Our target is the Trp operon repressor from Pseudomonadota: MKNEDYKALCDALLTIEDAESMNAFLRDLCTPNEYAAFVERWRVCRLLAKEQYSYREIHALTGASLTTIGRVARFLKDENNNGYTAVLAKIDQA

Our starting binder is a nanobody: QVQLVESGGALVQPGGSLRLSCAASGFTSRINVMRWYRQAPGKEREWVAGIIAIKNAASYEDSVKGRFTISRDDARNTVYLQMNSLKPEDTAVYYCAAVQYPAGSISTDVTYWGQGTQVTVSS

Folding the sequences together gives this model.
């Protein structure tokens, strides 16, 4: 898979201007399991960002596996993509 | 009593630099996100930059990337905005915001605002 293919998908996402349209696109693009996994990872990310919960507590609140929670934590705290942190720095989550 | 006080706004020539400060006081728990917004007369307030406490990760609005740098001094509960290569379109009142994530709710944020500091870029 080439970088231009990754960019083409990102460019398509950037045309979408509201949550209803984004939900529709993601439901067409993803299997139900794939989209559910995205939602789960974002829920875990938000809980990790509060810095008030252990992994076991996040598992209890979300049902997410400890492996999933650990992976999200690594990308939030350690990896240099900065996708989660850029969104959290900008968007109101209320 | 929670308070945010911005300072450092001034009149500056195009191409110049300014450093804004936002001192936070009265917070009894961690401030999860610190942000800068700006508002020009007759326009909507717009997000400029933000920094999240986790790894002090910073993000910027596209028009300021490479020119502005947000940073945080946790010991002083102060956030800074270093503004370089200033342009007339950067003229605005700059507002500091502090965001806390209250315990027990994933969907609720609490945002506190400063009073703002004027930045004017003019020859």
């Amino acid at each position: 898979m080439k970088n231009e293919d990754y960019k083409a998908l990102c460019d398509a996402l950037l045309t979408i201007e509201d949550a209803e349209s984004m939900n529709a696109f993601l439901r067409d693009l993803c299997t139900p399991n794939e989209y559910a996994a995205f939602v789960e990872r974002w829920r875990v990310c938000r809980l990790l960002a509060k810095e008030q919960y252990s992994y076991r507590e996040i598992h209890a609140l979300t049902g997410a596996s400890l492996t999933t929670i650990g992976r999200v934590a690594r990308f939030l705290k350690d990896e240099n993509n900065n996708g989660y942190t850029a969104v959290l720095a900008k968007i109101d989550q209320a | 009593q929670v308070q945010l006080v911005e300072s450092g706004g001034a009149l500056v020539q195009p191409g110049g630099s300014l450093r804004l400060s936002c001192a936070a006081s009265g917070f009894t728990s961690r401030i999860n996100v610190m942000r800068w917004y700006r508002q020009a007369p007759g326009k909507e307030r717009e997000w400029v930059a933000g920094i999240i406490a986790i790894k002090n990760a910073a993000s910027y609005e596209d028009s300021v990337k490479g020119r502005f740098t947000i940073s945080r001094d946790d010991a002083r509960n102060t956030v800074y905005l270093q503004m370089n290569s200033l342009k007339p379109e950067d003229t605005a009142v700059y507002y500091c915001a502090a965001v806390q994530y209250p315990a027990g709710s994933i969907s609720t944020d609490v945002t506190y605002w400063g009073q703002g500091t004027q930045v004017t870029v003019s020859s």

The site takes in the target's helix around Arg46 to Lys50, the loop after it, and much of the stretch from Leu76 to Ala94. The nanobody's CDR3 lies along that helix, CDR2 reaches target Lys77 and Thr85, and CDR1 and framework Trp47 meet target Ala89. We number sequentially along each chain, without an antibody scheme.

All the structures and binding outcomes here are computed, not measured. Each trial mutates the best binder so far, which we call the template.

With Gly50Phe and Ala53Lys in place, predicted binding falls. In CDR2, Gly50 only grazes target Ala89, and Ala53 has no lasting contact. The variant cannot be placed reliably on the target. A phenyl ring may crowd the space that glycine leaves, but we cannot separate the two mutations.

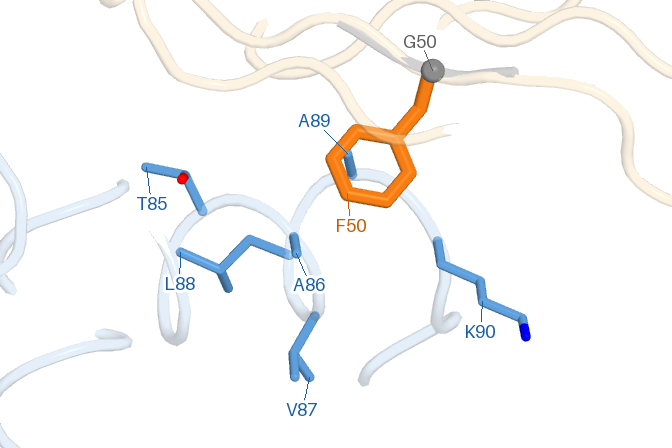
Gly50Phe is overlaid on the template's pose near target Ala89, with the old side chain gray, the new one orange and target residues blue. In every panel, a dashed line is a polar contact in that particular model; a bond that most other predictions lack is treated as absent in the text.

Following Ile52Val, the binder is expected to hold the target more tightly. This CDR2 isoleucine rests against target Thr85 and Leu88. Valine, one carbon smaller, keeps both and adds Ala89, perhaps by letting the loop settle closer. Elsewhere, binder Asn32 and Asp109 gain hydrogen bonds to the target's backbone. This becomes our template.

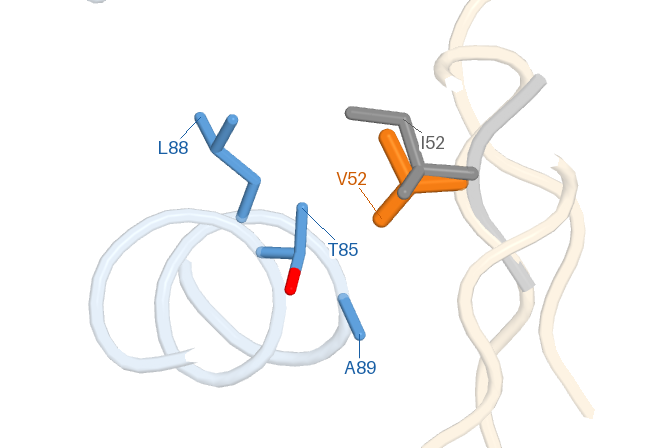
Ile52Val is shown with target Thr85, Leu88 and Ala89.

Next comes Ala57Val, and predicted affinity worsens. The alanine, also in CDR2, sets its methyl group against target Thr85. Valine yields no dependable pose, so we can only infer that a branched side chain is too bulky here.

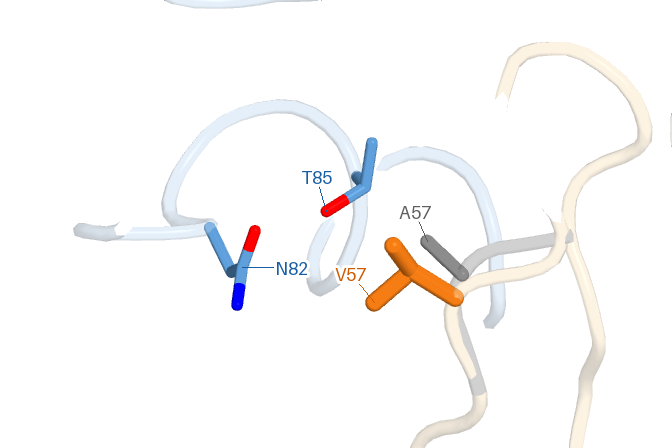
Ala57Val appears beside target Asn82 and Thr85.

Now we evaluate Val52Ser, and the result is a far looser binder in the prediction. The template's valine touches target Thr85, Leu88 and Ala89, while the serine variant finds no convincing placement. Trimming isoleucine helped, but a still smaller, polar residue probably gives up too much nonpolar contact.

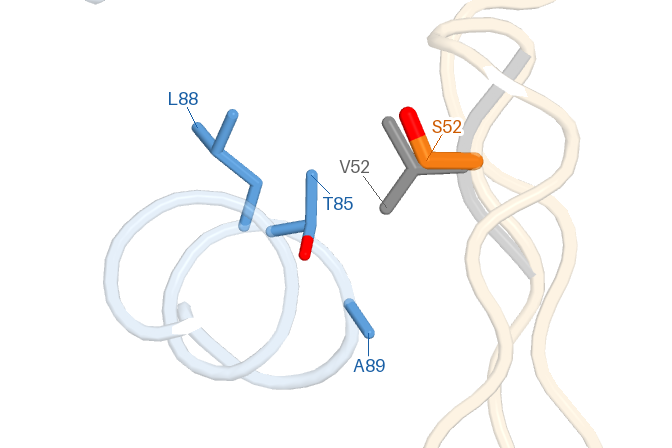
Val52Ser is laid onto the template's pose by target Thr85, Leu88 and Ala89.

For Ser59Gly, the computed effect on binding is unfavorable. This CDR2 serine lies against target Ala86, and without it the pose is uncertain. Glycine removes the side chain and makes the backbone more flexible, and either could explain the loss.

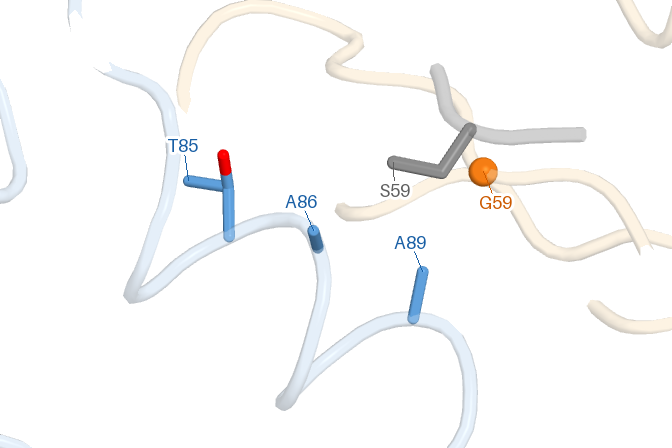
Ser59Gly is shown with target Thr85, Ala86 and Ala89.

The Ala57Asn variant's modelled affinity appears lower than the template's. Asparagine keeps alanine's contact with target Thr85 and adds hydrogen bonds to Asn82 and Thr85, so the contacts do not explain the result. Remember, though, that a polar group must shed water to make such bonds, and they may not repay that cost.

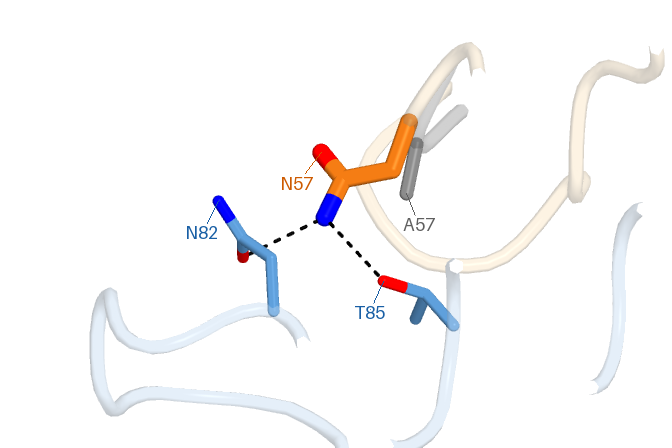
Ala57Asn appears beside target Asn82 and Thr85.

With Ala103Arg and Thr108Ser in CDR3, predicted binding falls steeply. Ala103 has no steady partner, and Thr108 only brushes target Arg46, Gln93 and Ala94. No reliable pose emerges. The new arginine might be repelled by target Lys50, but such slight contacts do not tell us which mutation matters.

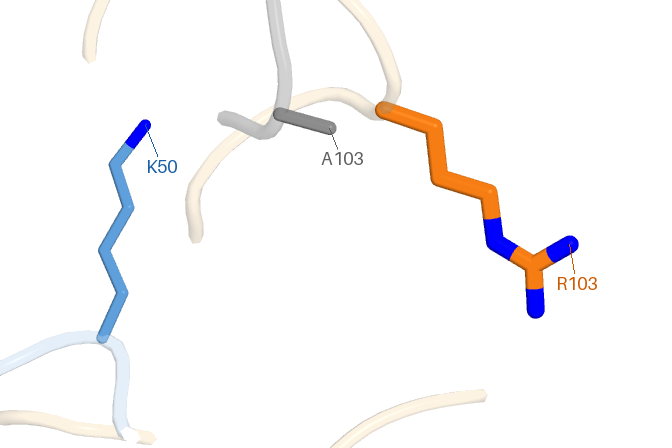
Ala103Arg is overlaid on the template's pose near target Lys50.

Following Arg35Gly, the nanobody is predicted to bind far less tightly. This CDR1 arginine hydrogen-bonds to the backbone of target Leu88, Ala89 and Ile91, leans on Ala89 and Lys90, and forms a salt bridge with Asp92. Arginine suits the end of a helix, where carbonyl oxygens lack partners. Glycine has no side chain to offer them, and its pose is unresolved.

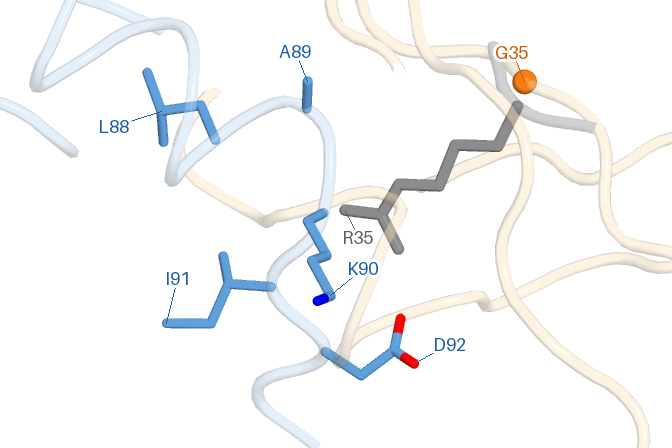
Arg35Gly is laid onto the template's pose beside target Leu88 through Asp92.

We turn to Gly50Phe with Ile106Trp, and computed affinity worsens greatly. Binder Gly50 sits just at target Ala89, while Ile106 in CDR3 meets target Leu47. The variant has no trustworthy pose, and either large ring could be obstructing the fit. Both trials with Phe50 have lost, but neither tests it alone.

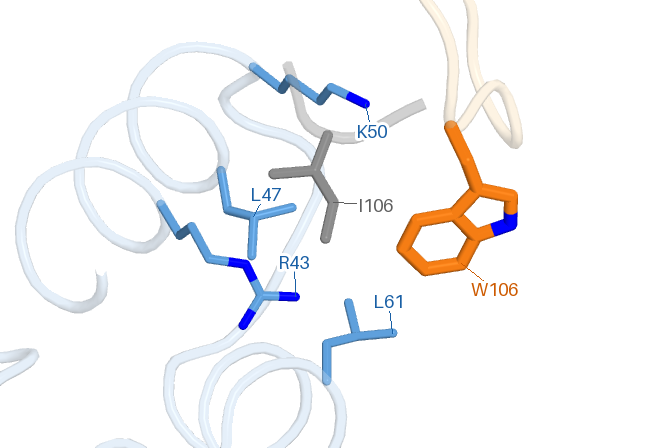
Ile106Trp is overlaid on the template's pose among target Arg43, Leu47, Lys50 and Leu61.

The pair under evaluation now is Pro102Leu and Ser107Tyr, and it gives a far tighter predicted binder. Both CDR3 positions keep their backbone hydrogen bonds, 102 to target Lys50 and 107 to target Arg46. The tyrosine adds packing against target Arg46 and Gln93, and binder Ile106 now reaches Arg46 too, although binder Asp109 loses its backbone bond to Gln93. A broad ring against two long side chains is a plausible source of the gain, but the leucine may contribute. We carry both mutations into the template.

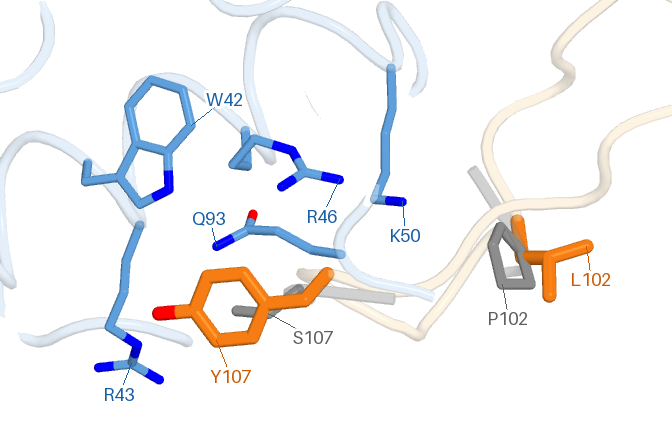
Ser107Tyr and Pro102Leu are shown with target Trp42, Arg43, Arg46, Lys50 and Gln93.

For Asn32Asp with Tyr101Asp, the predicted effect is strongly unfavorable. In CDR1, Asn32 hardly reaches target Ala49 and Lys50, whereas aspartate forms a salt bridge with that lysine. In CDR3, Asp101 keeps tyrosine's contact with Lys50 but trades target Ala49 for a hydrogen bond to Tyr53. Binder Arg30 gains contacts, yet binder Lys55, Leu102 and Ser105 each lose a hydrogen bond. The new charge pairing seems not to make up for what is disturbed around it.

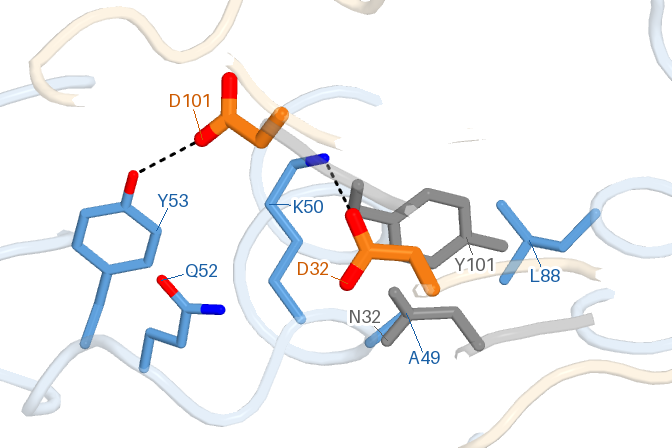
Tyr101Asp and Asn32Asp appear with target Ala49, Lys50 and Tyr53.

The Tyr107Gln variant's computed affinity looks much lower than the template's. The tyrosine lies against target Arg46 and Gln93, and with glutamine we get no clear pose. Glutamine can make hydrogen bonds, but presumably cannot replace the flat, rigid surface of a ring.

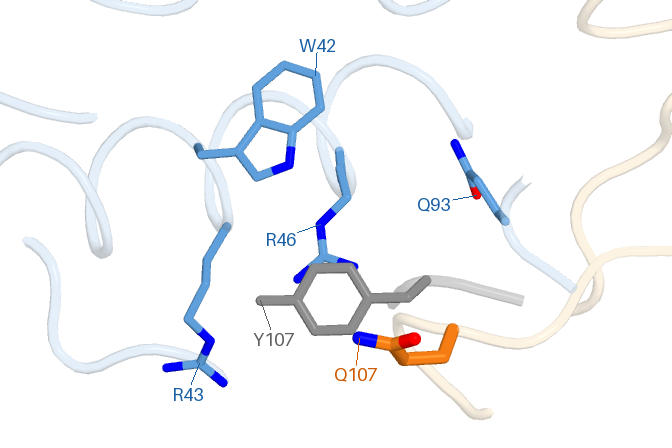
Tyr107Gln is shown with target Trp42, Arg43, Arg46 and Gln93.

With Val33Leu and Tyr107Phe in place, modelled binding drops sharply. Val33 in CDR1 touches target Ala89, where leucine may be too long, and phenylalanine removes the hydroxyl from the ring beside target Arg46 and Gln93. The placement is uncertain, and this trial cannot divide the blame.

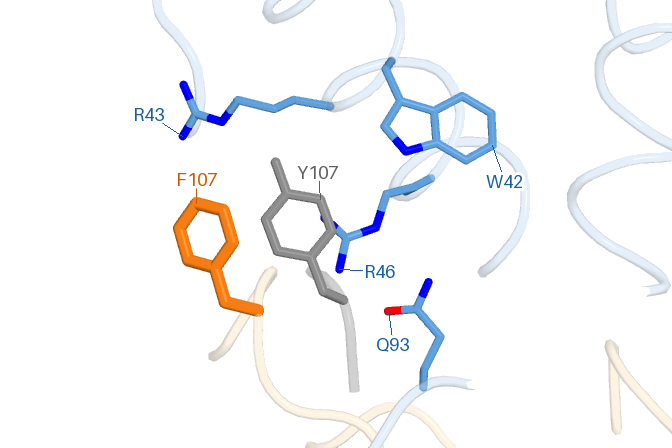
Tyr107Phe appears among target Trp42, Arg43, Arg46 and Gln93.

Following Arg35Phe, we expect much weaker binding. In the current template, the arginine still bonds to the backbone of target Leu88, Ala89 and Ile91. Phenylalanine supplies bulk without side-chain hydrogen-bond donors, and gives no credible pose, suggesting that filling the space is not enough.

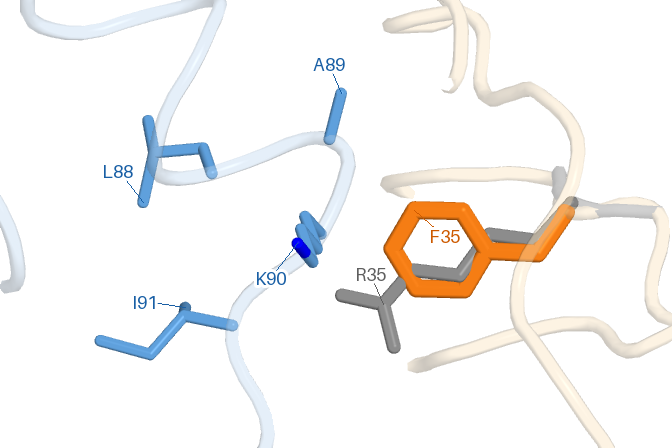
Arg35Phe is laid onto the template's pose beside target Leu88 through Ile91.

Next is Ile106Asp, and predicted affinity worsens severely. The isoleucine nestles against target Arg43, Arg46 and Leu47. You might think two arginines would welcome an acid, but the variant has no dependable pose. This spot probably calls for nonpolar contact with the leucine and the arginines' carbon stems.

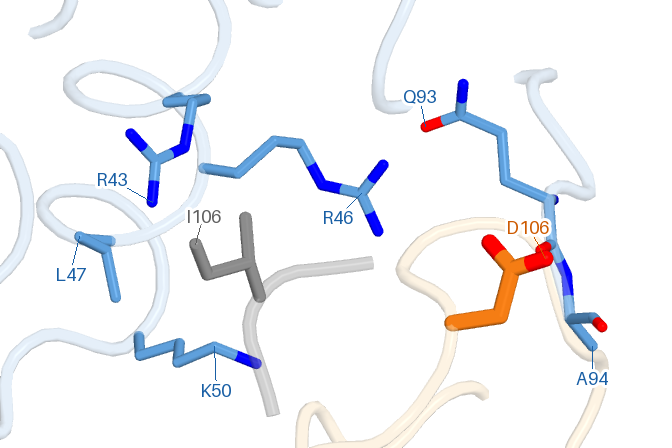
Ile106Asp is overlaid on the template's pose near target Arg43, Arg46 and Leu47.

When we evaluate Ile106Leu, the result is a looser predicted binder. Leucine keeps target Arg43 and Leu47 but loses Arg46, and binder Tyr107 loses its backbone hydrogen bond to that same arginine. The two side chains are isomers, so shape appears to matter as well as hydrophobicity.

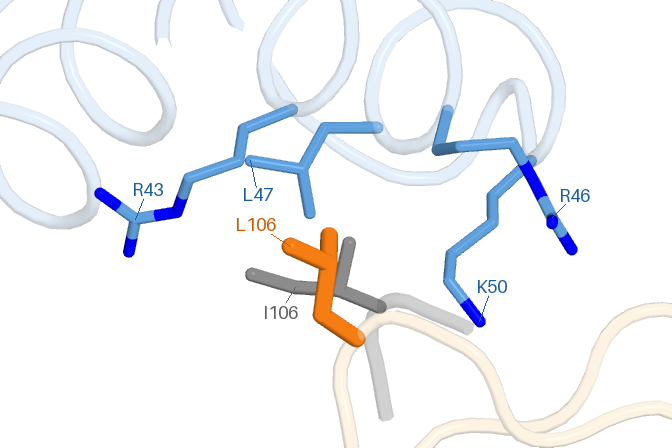
Ile106Leu is shown with target Arg43, Arg46, Leu47 and Lys50.

For Ala57Tyr with Ala103Arg, the computed effect on binding is very unfavorable. Binder Ala57 rests on target Thr85, while Ala103 skims target Gln52 and Tyr53. The variant cannot be placed with confidence. Crowding at 57 would fit the valine and asparagine results, but Arg103 has also appeared in a losing pair.

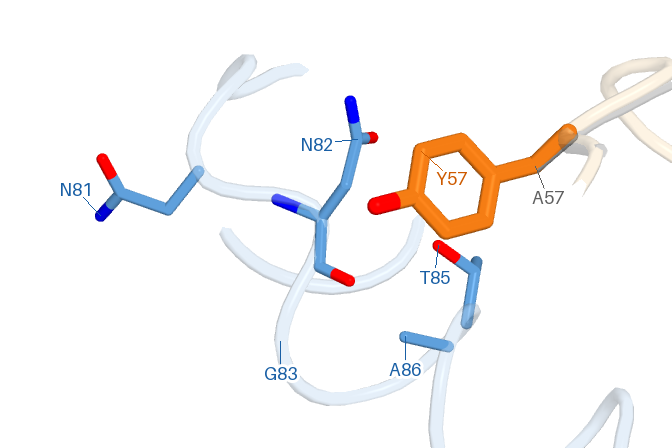
Ala57Tyr is laid onto the template's pose near target Asn82, Thr85 and Ala86.

With Tyr107Phe alone, modelled affinity appears far lower than the template's. The ring still meets target Arg46, but loses Gln93 and the backbone hydrogen bond to Arg46. Binder Ile106 also lets go of target Arg43 and Arg46. Only a hydroxyl has been removed, and it has no identified hydrogen bond to the target, so it may help by positioning the ring and its loop.

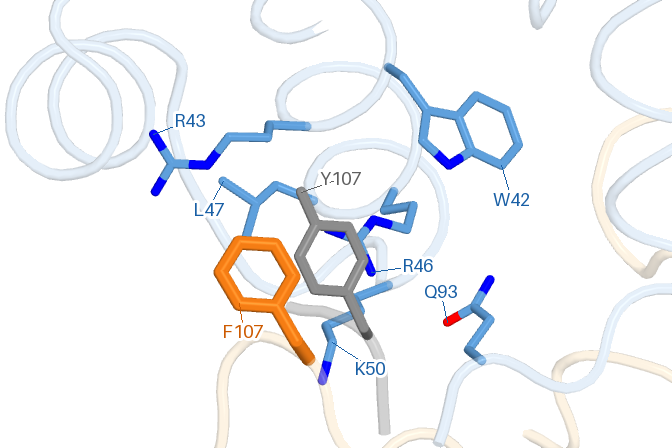
Tyr107Phe is shown with target Arg43, Arg46, Leu47 and Gln93.

With Arg35Tyr and Tyr107Lys in place, predicted binding falls a long way. The binder gives up both the arginine that bonds to the target's backbone around Ala89 and the ring against target Arg46, where lysine would bring a like charge. No reliable pose remains, and either mutation could be responsible.

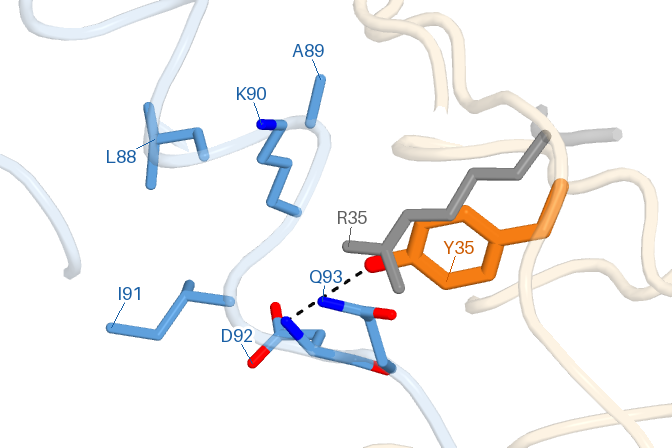
Arg35Tyr appears beside target Leu88 through Gln93.

Our best design therefore carries Ile52Val, Pro102Leu and Ser107Tyr. It has a confidently modelled interface and is predicted to bind far better than the start: QVQLVESGGALVQPGGSLRLSCAASGFTSRINVMRWYRQAPGKEREWVAGIVAIKNAASYEDSVKGRFTISRDDARNTVYLQMNSLKPEDTAVYYCAAVQYLAGSIYTDVTYWGQGTQVTVSS

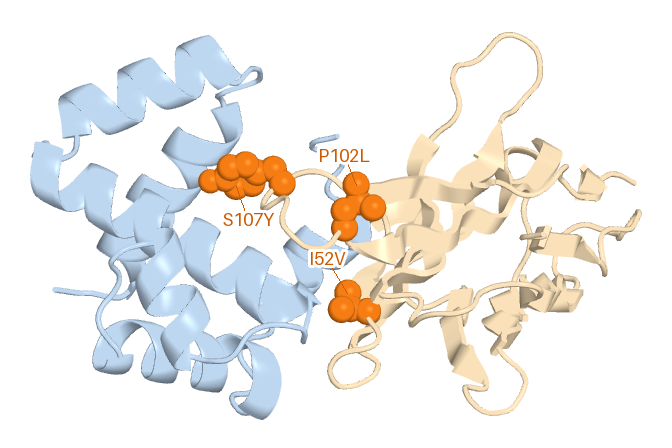
The final complex shows the target in pale blue and the binder in pale orange, with Val52, Leu102 and Tyr107 as orange spheres.

So what does this target want? Around its Thr85 to Ile91, the predictions favor a binder with arginine at 35 to bond to the backbone, a compact nonpolar valine at 52 and a small alanine at 57, with binder Val33 and Trp47 also meeting target Ala89. Around target Arg46, they favor isoleucine at 106 and tyrosine, hydroxyl included, at 107, while the CDR3 backbone bonds to target Lys50 and Tyr53.

The predictions argue against replacing binder Arg35, enlarging 57, stripping 59 to glycine, or putting polar residues at 52 and 106. Phenylalanine at 50, arginine at 103 and acids at 32 and 101 are also suspect, though tested only in pairs. Overall, they favor a close fit that preserves hydrogen bonds involving the backbone over the addition of new polar side-chain contacts.